Designing a minibinder against chorismate lyase

The target is chorismate lyase from Zetaproteobacteria: MSGILARESWLEAPSWRATDTGQIASDLQCDVLTVTTSLTRFLEKKYQLRLEVFVHEQFIDAPTVVEATLLNIDTSSRCLRRKVSLLFRKESMFDAESVLPLDVLPTTLMAELEAGQRPLANLLSDRGLSLSRTDLSIAHIQGPSIYEHLWARRSVLRSESGATALVTEVFHETFWRKLHYLCQSM

The starting binder is: GFTIDFEIDRIVTDKAGDRYHQLTVVRTDDDGREKVFVVFVPTRITSRAAIRANARAQVAILASQ

Computed backbone of the complex, before any changes:
């Protein structure tokens, strides 16, 4: 996926819908591609589509220049690279790649944890923990590849604790057909 | 919401020579569903509380894709 990050014309989601590329997307595609919350939870709630994650590979790597720029990190950074497919009944709906910097907590938070200044229960509580999705951008893949003519999106997920990841998603045509069918059956 | 439980499996070294705790993490969501993740926490992070906070942050992001 690093090739499509560098090669494709990425348009920011707020302005994407007014562009020529945004005009060719269906209403269903617009609805899904612009989701800023958890995509998998959105699909489960709105379309009753429960996906399973298949991990193809996971390893520690340096970011590419483009990835480092998007994450605002040094190219010498060590990142977890995770490549997955989201499956429904063993069929891939979309593929995703995450680049997650492994120095994920701020130094000040780490010092507080080591000194016992914050109660463990508060740090482990899921209450108030939120994820935000920033820099959401959409592309219609034009370059020659197995992904040619597919819709893609990229974004940066951020946690309150300071962890970040660049997430790139490419949606297969069967995904849109499945969602269209599910809309008609509801 | 979710909780995690984890085991520290071993120390691994990447190609650049940096060292990590390799963790097996079980995430349990509010519905009681469990998912397993393998994550890596730099060895400069030494306390179990700090390792847990780091692992929780990674898993929160990985599970939200």
């Amino acid at each position: 996926m690093s090739g499509i990050l560098a090669r494709e014309s990425w348009l920011e989601a707020p302005s994407w819908r007014a562009t020529d590329t945004g005009q060719i997307a269906s209403d269903l595609q617009c609805d899904v591609l612009t989701v800023t919350t958890s995509l998998t939870r959105f699909l489960e709630k709105k379309y009753q589509l429960r996906l399973e994650v298949f991990v193809h590979e996971q390893f520690i790597d340096a970011p590419t220049v483009v990835e480092a720029t998007l994450l605002n990190i040094d190219t010498s950074s060590r990142c977890l690279r995770r490549k997955v497919s989201l499956l429904f009944r063993k069929e891939s709906m979309f593929d995703a790649e995450s680049v997650l910097p492994l120095d994920v907590l701020p130094t000040t938070l780490m010092a507080e944890l080591e000194a016992g200044q914050r109660p463990l229960a508060n740090l482990l509580s899921d209450r108030g923990l939120s994820l935000s999705r920033t820099d959401l951008s959409i592309a219609h893949i034009q370059g020659p590849s197995i992904y040619e003519h597919l819709w893609a999106r990229r974004s940066v997920l951020r946690s309150e604790s300071g962890a970040t990841a660049l997430v790139t998603e490419v949606f297969h045509e069967t995904f849109w057909r499945k969602l269209h069918y599910l809309c008609q059956s509801m | 919401g979710f909780t995690i439980d984890f085991e520290i499996d071993r120390i691994v070294t990447d190609k650049a020579g940096d060292r990590y705790h390799q963790l097996t993490v079980v995430r349990t969501d509010d519905d009681g569903r469990e998912k397993v993740f393998v994550v890596f926490v730099p060895t400069r992070i030494t306390s179990r509380a700090a390792i847990r906070a780091n692992a929780r942050a990674q898993v929160a992001i990985l599970a939200s894709q």

All structures here are predictions, and each effect comes from comparing modelled interfaces, not from measurement.

1. The starting binder is our first template, the design a mutant must beat. What does K35Q do on its third strand, where Lys35 has no steady contact with the target? Predicted affinity increases, and this mutant becomes the template. Gln35 only grazes target Val53, while hydrogen bonds are gained and lost at the binder's C-terminus, so the contacts offer no clear explanation.

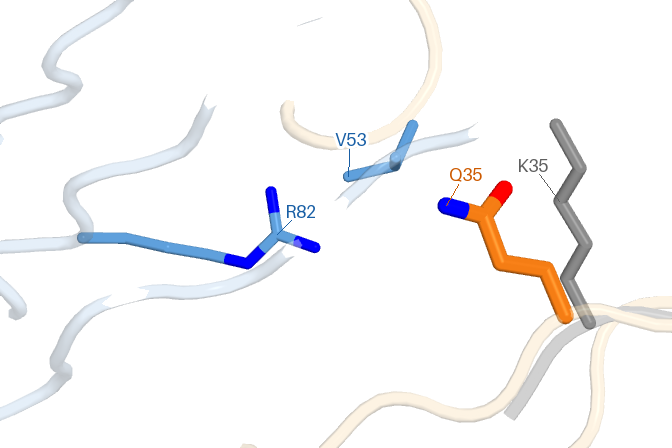
K35Q near target Val53 and Arg82, with the old side chain gray, the new one orange and target residues blue. Only one of the repeated predictions is pictured each time, with dashes for its possible hydrogen bonds; the text goes by what most predictions agree on, which may be fewer bonds.

2. Ala63, in the binder's helix, just brushes target Thr40. Is there room for A63V? The change is computed to be unfavorable and is dropped. Val63 merely skims target Ser38 and Thr40. It adds little packing, and its branched side chain may suit a helix less well than alanine.

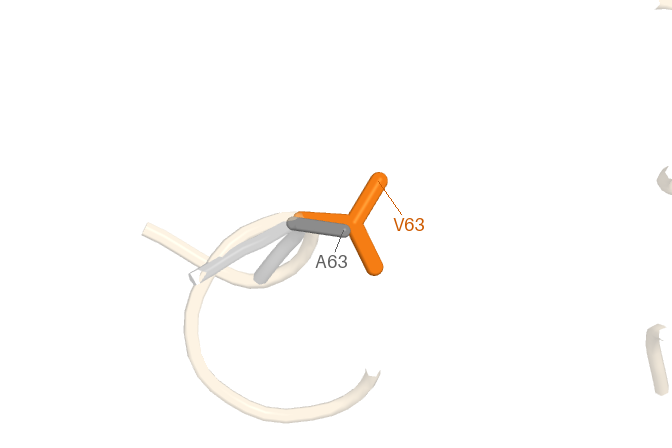
A63V, with no target residue close enough to draw.

3. Binder Lys15 sits in a loop, in faint contact with target Arg78. Does K15R matter? Predicted affinity is about the same, and the template stays. Arg15 finds no lasting partner, which suggests that this position contributes little.

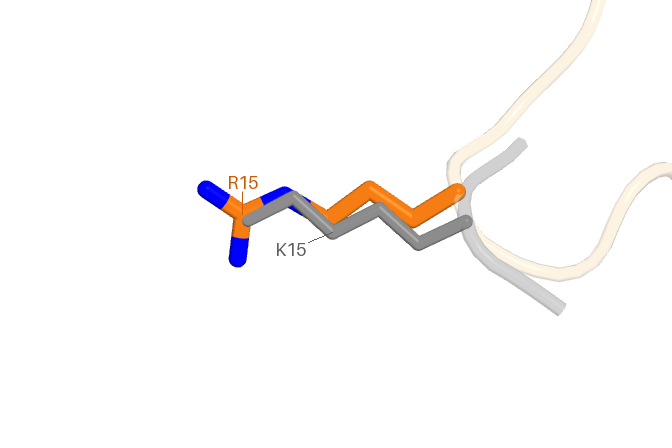
K15R, with no target residue near enough to show.

4. What happens when R33Q and Q58H come together? On the binder's third strand, Arg33 lies near the like charge of target Arg50, while Gln58 in its helix rests on target Leu100. Predicted affinity is lower, so neither change is kept. Gln33 hydrogen-bonds to Arg50 and His58 touches target Leu100 and Leu102, but binder Ala16 and Ser64 lose their contacts with target Arg78 and Arg133. We cannot assign the loss to either change alone.

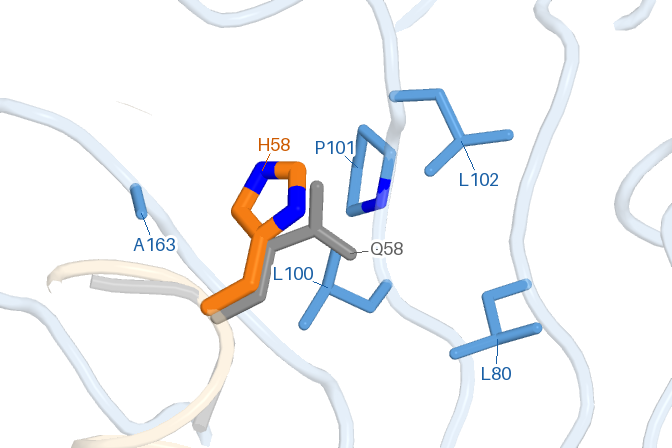
Q58H among target Leu80, Leu100, Pro101, Leu102 and Ala163.

5. Asp18, on the binder's second strand, lies at the very edge of contact with target Arg78. What follows from reversing its charge with D18K? Predicted affinity is higher, giving us a new template. Lys18 also only grazes Arg78, so local contacts do not explain the gain. Farther away, binder Gln65 recovers a hydrogen bond to target Arg82, which may contribute.

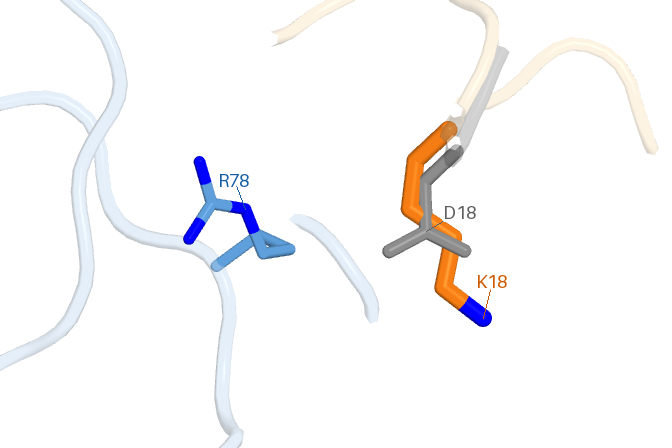
D18K beside target Arg78.

6. Binder Gln58 rests on target Leu100. How does a purely hydrophobic ring, Q58F, fare there? Predicted affinity decreases, and glutamine stays. Phe58 leaves Leu100 for target Leu102, and binder Gln65 loses its bond to target Arg82. The ring seems to exchange one contact for another without adding anything.

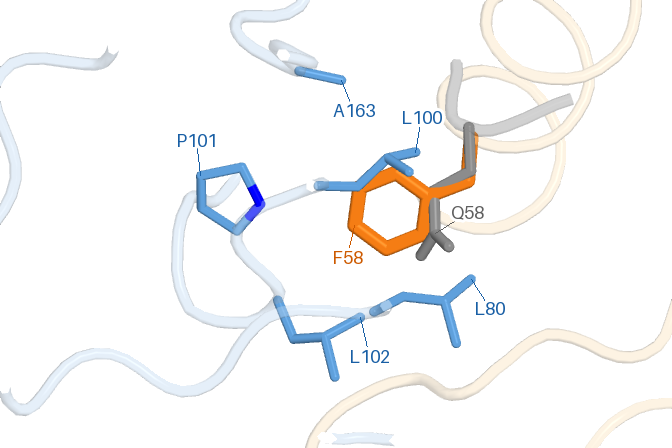
Q58F with target Leu80, Leu100, Pro101, Leu102 and Ala163.

7. In the current template, binder Arg33 forms a salt bridge with target Glu44 and lies against target Arg50, close to the positive charges of both Arg50 and Arg41. What if R33A trims it away? Predicted affinity is lower, and the mutant is set aside. Ala33 has no steady contact, and binder Gln65 again loses target Arg82. The salt bridge and packing apparently outweigh any repulsion.

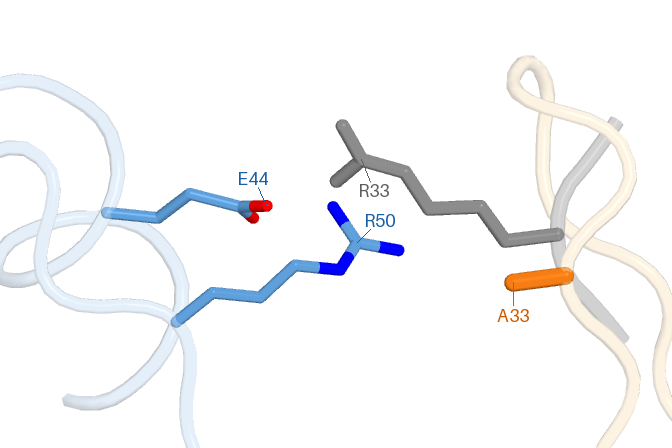
R33A near target Glu44 and Arg50.

8. And what about R33E, which puts a negative charge where binder Arg33 meets target Glu44, Arg41 and Arg50? This is computed to be unfavorable, so arginine remains. Glu33 does form a salt bridge with Arg50, but the Glu44 bridge is gone, as is the bond from binder Gln65 to target Arg82. No replacement tried here engages Glu44, which may be the more valuable partner.

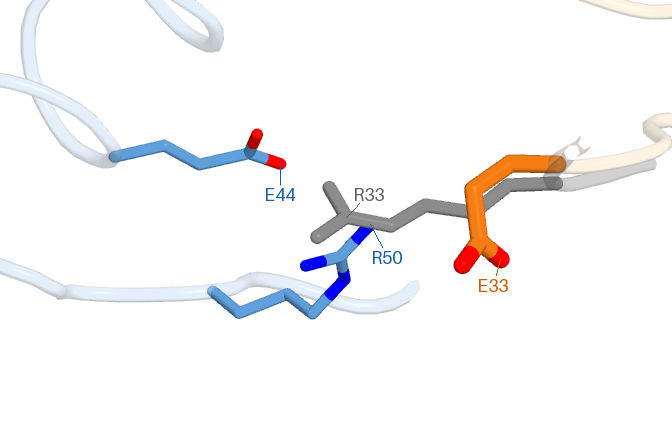
R33E with target Glu44 and Arg50.

9. At the end of the binder's helix, Ser64 makes a backbone hydrogen bond to target Arg133. What does the much larger side chain of S64W do? Predicted affinity increases, and the mutant takes over as template. Trp64 packs against target Thr37, Ser38, Leu131, Ser132, Arg133 and Leu157, and its backbone bonds to Ser38. Binder Gln65 gives up target Arg82 but gains backbone bonds with Leu39 and Arg133. The broad ring probably covers surface that serine leaves bare, anchoring the helix end.

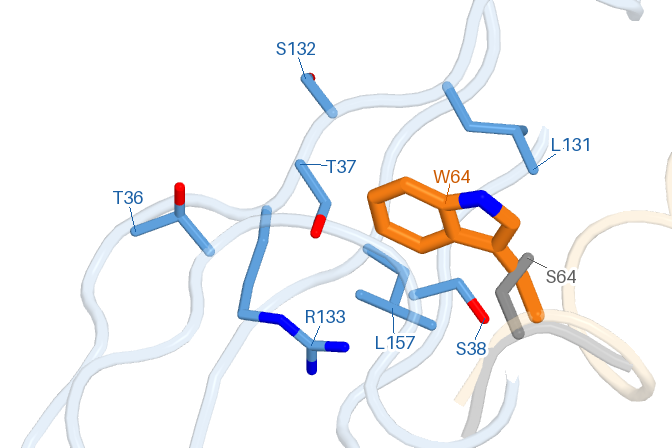
S64W among target Thr36, Thr37, Ser38, Leu131, Ser132, Arg133 and Leu157.

10. Ser47, in the loop before the binder's helix, lightly touches target Glu114. Does the negative charge of S47D make a difference? Predicted affinity is essentially unchanged, and we keep the template. Asp47 has no steady contact, so it is probably too far from Glu114 to be strongly repelled.

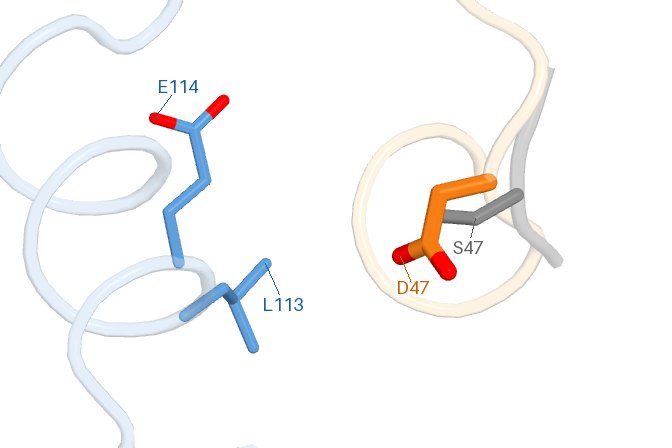
S47D near target Leu113 and Glu114.

11. Ala16, in a binder loop, packs against target Arg78. What comes of offering that arginine an opposite charge with A16D? Predicted affinity decreases, so alanine stays. Asp16 forms a salt bridge with Arg78, and binder Lys18 forms one with target Asp103, but binder Asp14 loses its packing on target Ile60. Exposed salt bridges may repay too little of the cost of shedding water and displacing a neighbor.

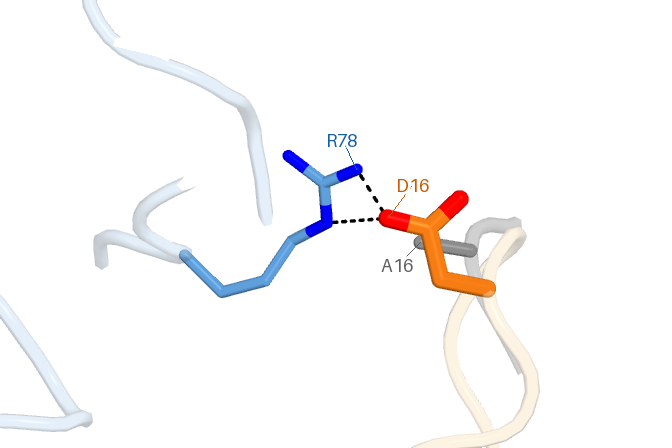
A16D beside target Arg78.

12. Binder Ser47 skims target Glu114, and Trp64 covers the patch around target Ser38, Leu131 and Arg133. What do S47D and W64Y do together? The pair is computed to be about neutral and is not adopted. Asp47 grazes target Leu113, while Tyr64 keeps tryptophan's contacts except for target Ser132. Since S47D alone is neutral, tyrosine appears to be an adequate substitute.

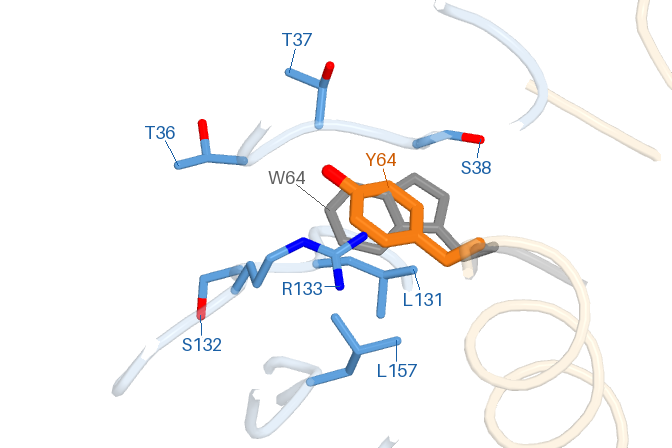
W64Y among target Thr36, Thr37, Ser38, Leu131, Ser132, Arg133 and Leu157.

13. Return to binder Gln58, resting on target Leu100. How does Q58Y compare? Predicted affinity holds roughly level, and the template stands. Tyr58 keeps Leu100, adds target Leu102 and hydrogen-bonds to that residue's backbone, while binder Ile61 loses target Leu131 and Arg158. The hydroxyl may help tyrosine fare better than phenylalanine, though the two are tried on different templates.

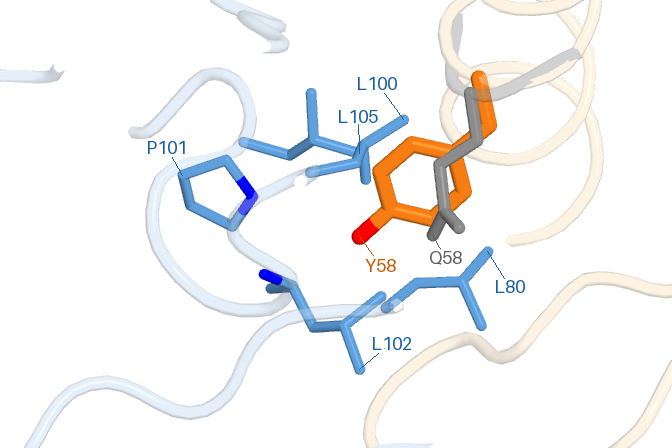
Q58Y with target Leu80, Leu100, Pro101, Leu102 and Leu105.

14. Phe40, on the binder's third strand, lies on target Ile60, Leu80 and Leu102, and Asn54 in its helix touches target Leu105. What is the effect of F40Y with N54R? Predicted affinity is higher, and both changes enter the template. Tyr40 keeps the same hydrophobic partners. Arg54 forms a salt bridge with target Glu114 and bonds to the backbone of target Val104, while binder Ala50 and Ala53 settle against target Glu114 and Met110. Arginine's reach and charge offer a plausible reason, but neither change is tested alone.

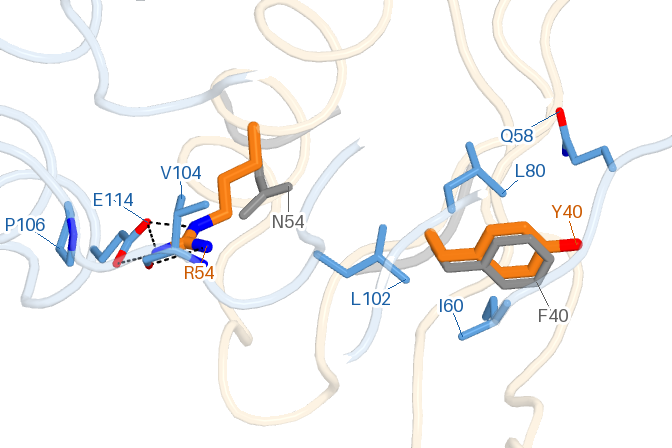
F40Y and N54R with target Gln58, Ile60, Leu80, Leu102, Val104, Pro106 and Glu114.

15. Tyr20, on the binder's second strand, packs against target Ile60 and Leu102. Does removing its hydroxyl with Y20F matter? Predicted affinity hardly moves, and tyrosine is retained. Phe20 keeps both partners and also meets target Arg78, suggesting that the ring does the work.

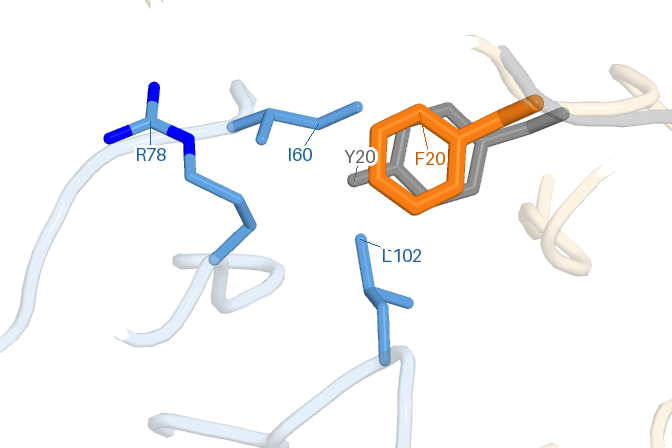
Y20F with target Ile60, Arg78 and Leu102.

16. Early in the binder's helix, Ala49 only brushes target Leu113. What does A49H bring? Predicted affinity is about the same, so the template is unchanged. His49 makes no steady contact and presumably lies mostly in solvent.

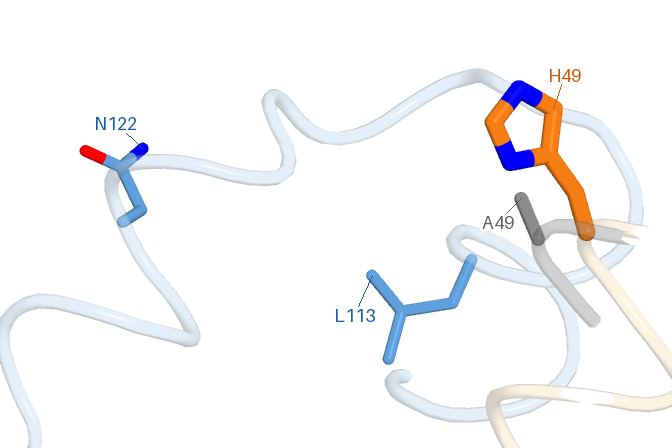
A49H near target Leu113 and Asn122.

17. Binder Ala16 still packs against target Arg78. How does a larger nonpolar group, A16V, fare? It is computed to be neutral and is not carried forward. Val16 touches the same arginine, so this spot seems to accept a small nonpolar residue more readily than aspartate, without rewarding extra bulk.

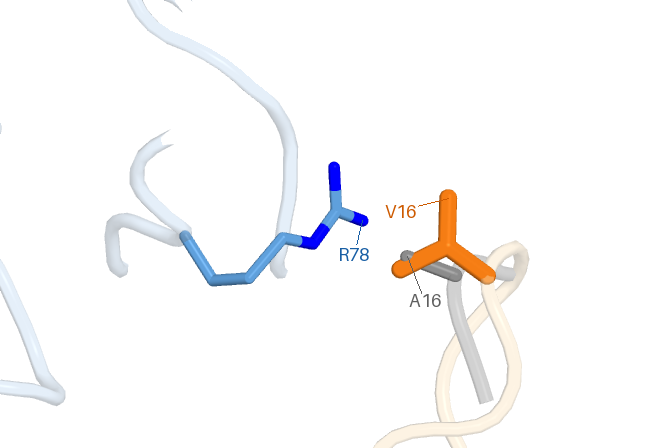
A16V beside target Arg78.

18. Asp14, on the binder's first strand, touches target Ile60 and forms a salt bridge with target Arg78. What happens when D14Q removes the charge? Predicted affinity is little changed, and aspartate stays. Gln14 packs against both residues and hydrogen-bonds to Arg78, while binder Lys18 and Tyr20 gain polar contacts with target Asp103. These may offset the lost bridge.

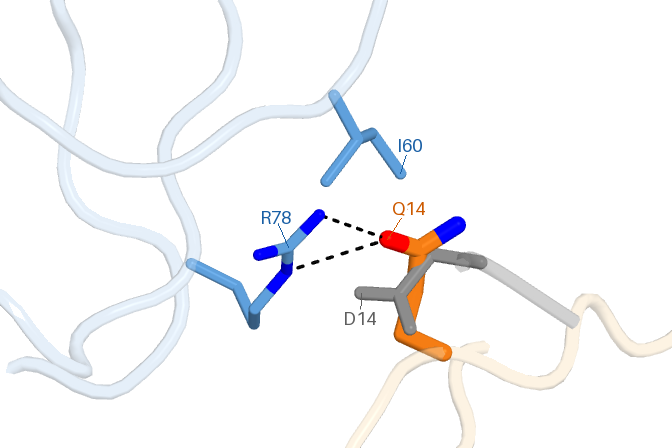
D14Q with target Ile60 and Arg78.

The best design is mutant 14, which carries K35Q, D18K, S64W, F40Y and N54R, and its predicted affinity is far higher than that of the starting binder: GFTIDFEIDRIVTDKAGKRYHQLTVVRTDDDGREQVFVVYVPTRITSRAAIRARARAQVAILAWQ

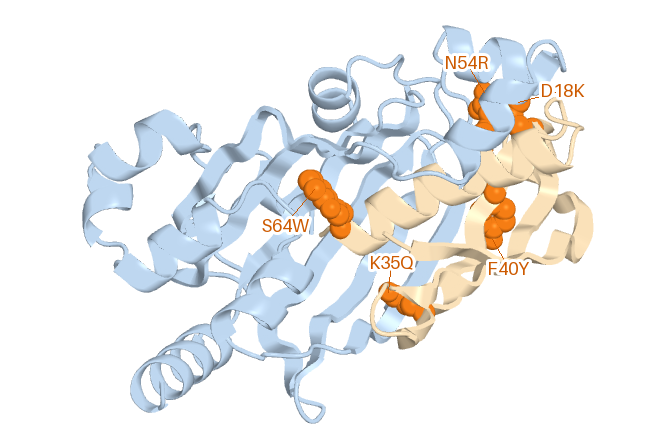
The final complex, with the target pale blue, the binder pale orange and side chains that differ from the start as orange spheres.

So what does this target want? The predictions favor a large aromatic residue, tryptophan or tyrosine, at binder position 64, against target Ser38, Leu131, Arg133 and Leu157. They retain rings at binder positions 20 and 40 over target Ile60 and Leu102. Binder Ile61 and Leu62, never varied, add hydrophobic packing around target Leu157 and Leu100.

Among charged contacts, they favor binder Arg33 facing target Glu44 and, with its credit shared with Tyr40, binder Arg54 facing target Glu114. Binder Gln35 and Lys18 are also favored, for reasons the contacts leave unclear. Binder position 16 does best small and nonpolar, and position 58 with glutamine or tyrosine, while the changes tried at 14, 15, 47 and 49 matter little.

The predictions argue against replacing the binder's Arg33, and against giving it aspartate at 16, phenylalanine at 58 or valine at 63. A new salt bridge to a target arginine is not enough to raise predicted affinity, so weigh each new contact against those it displaces.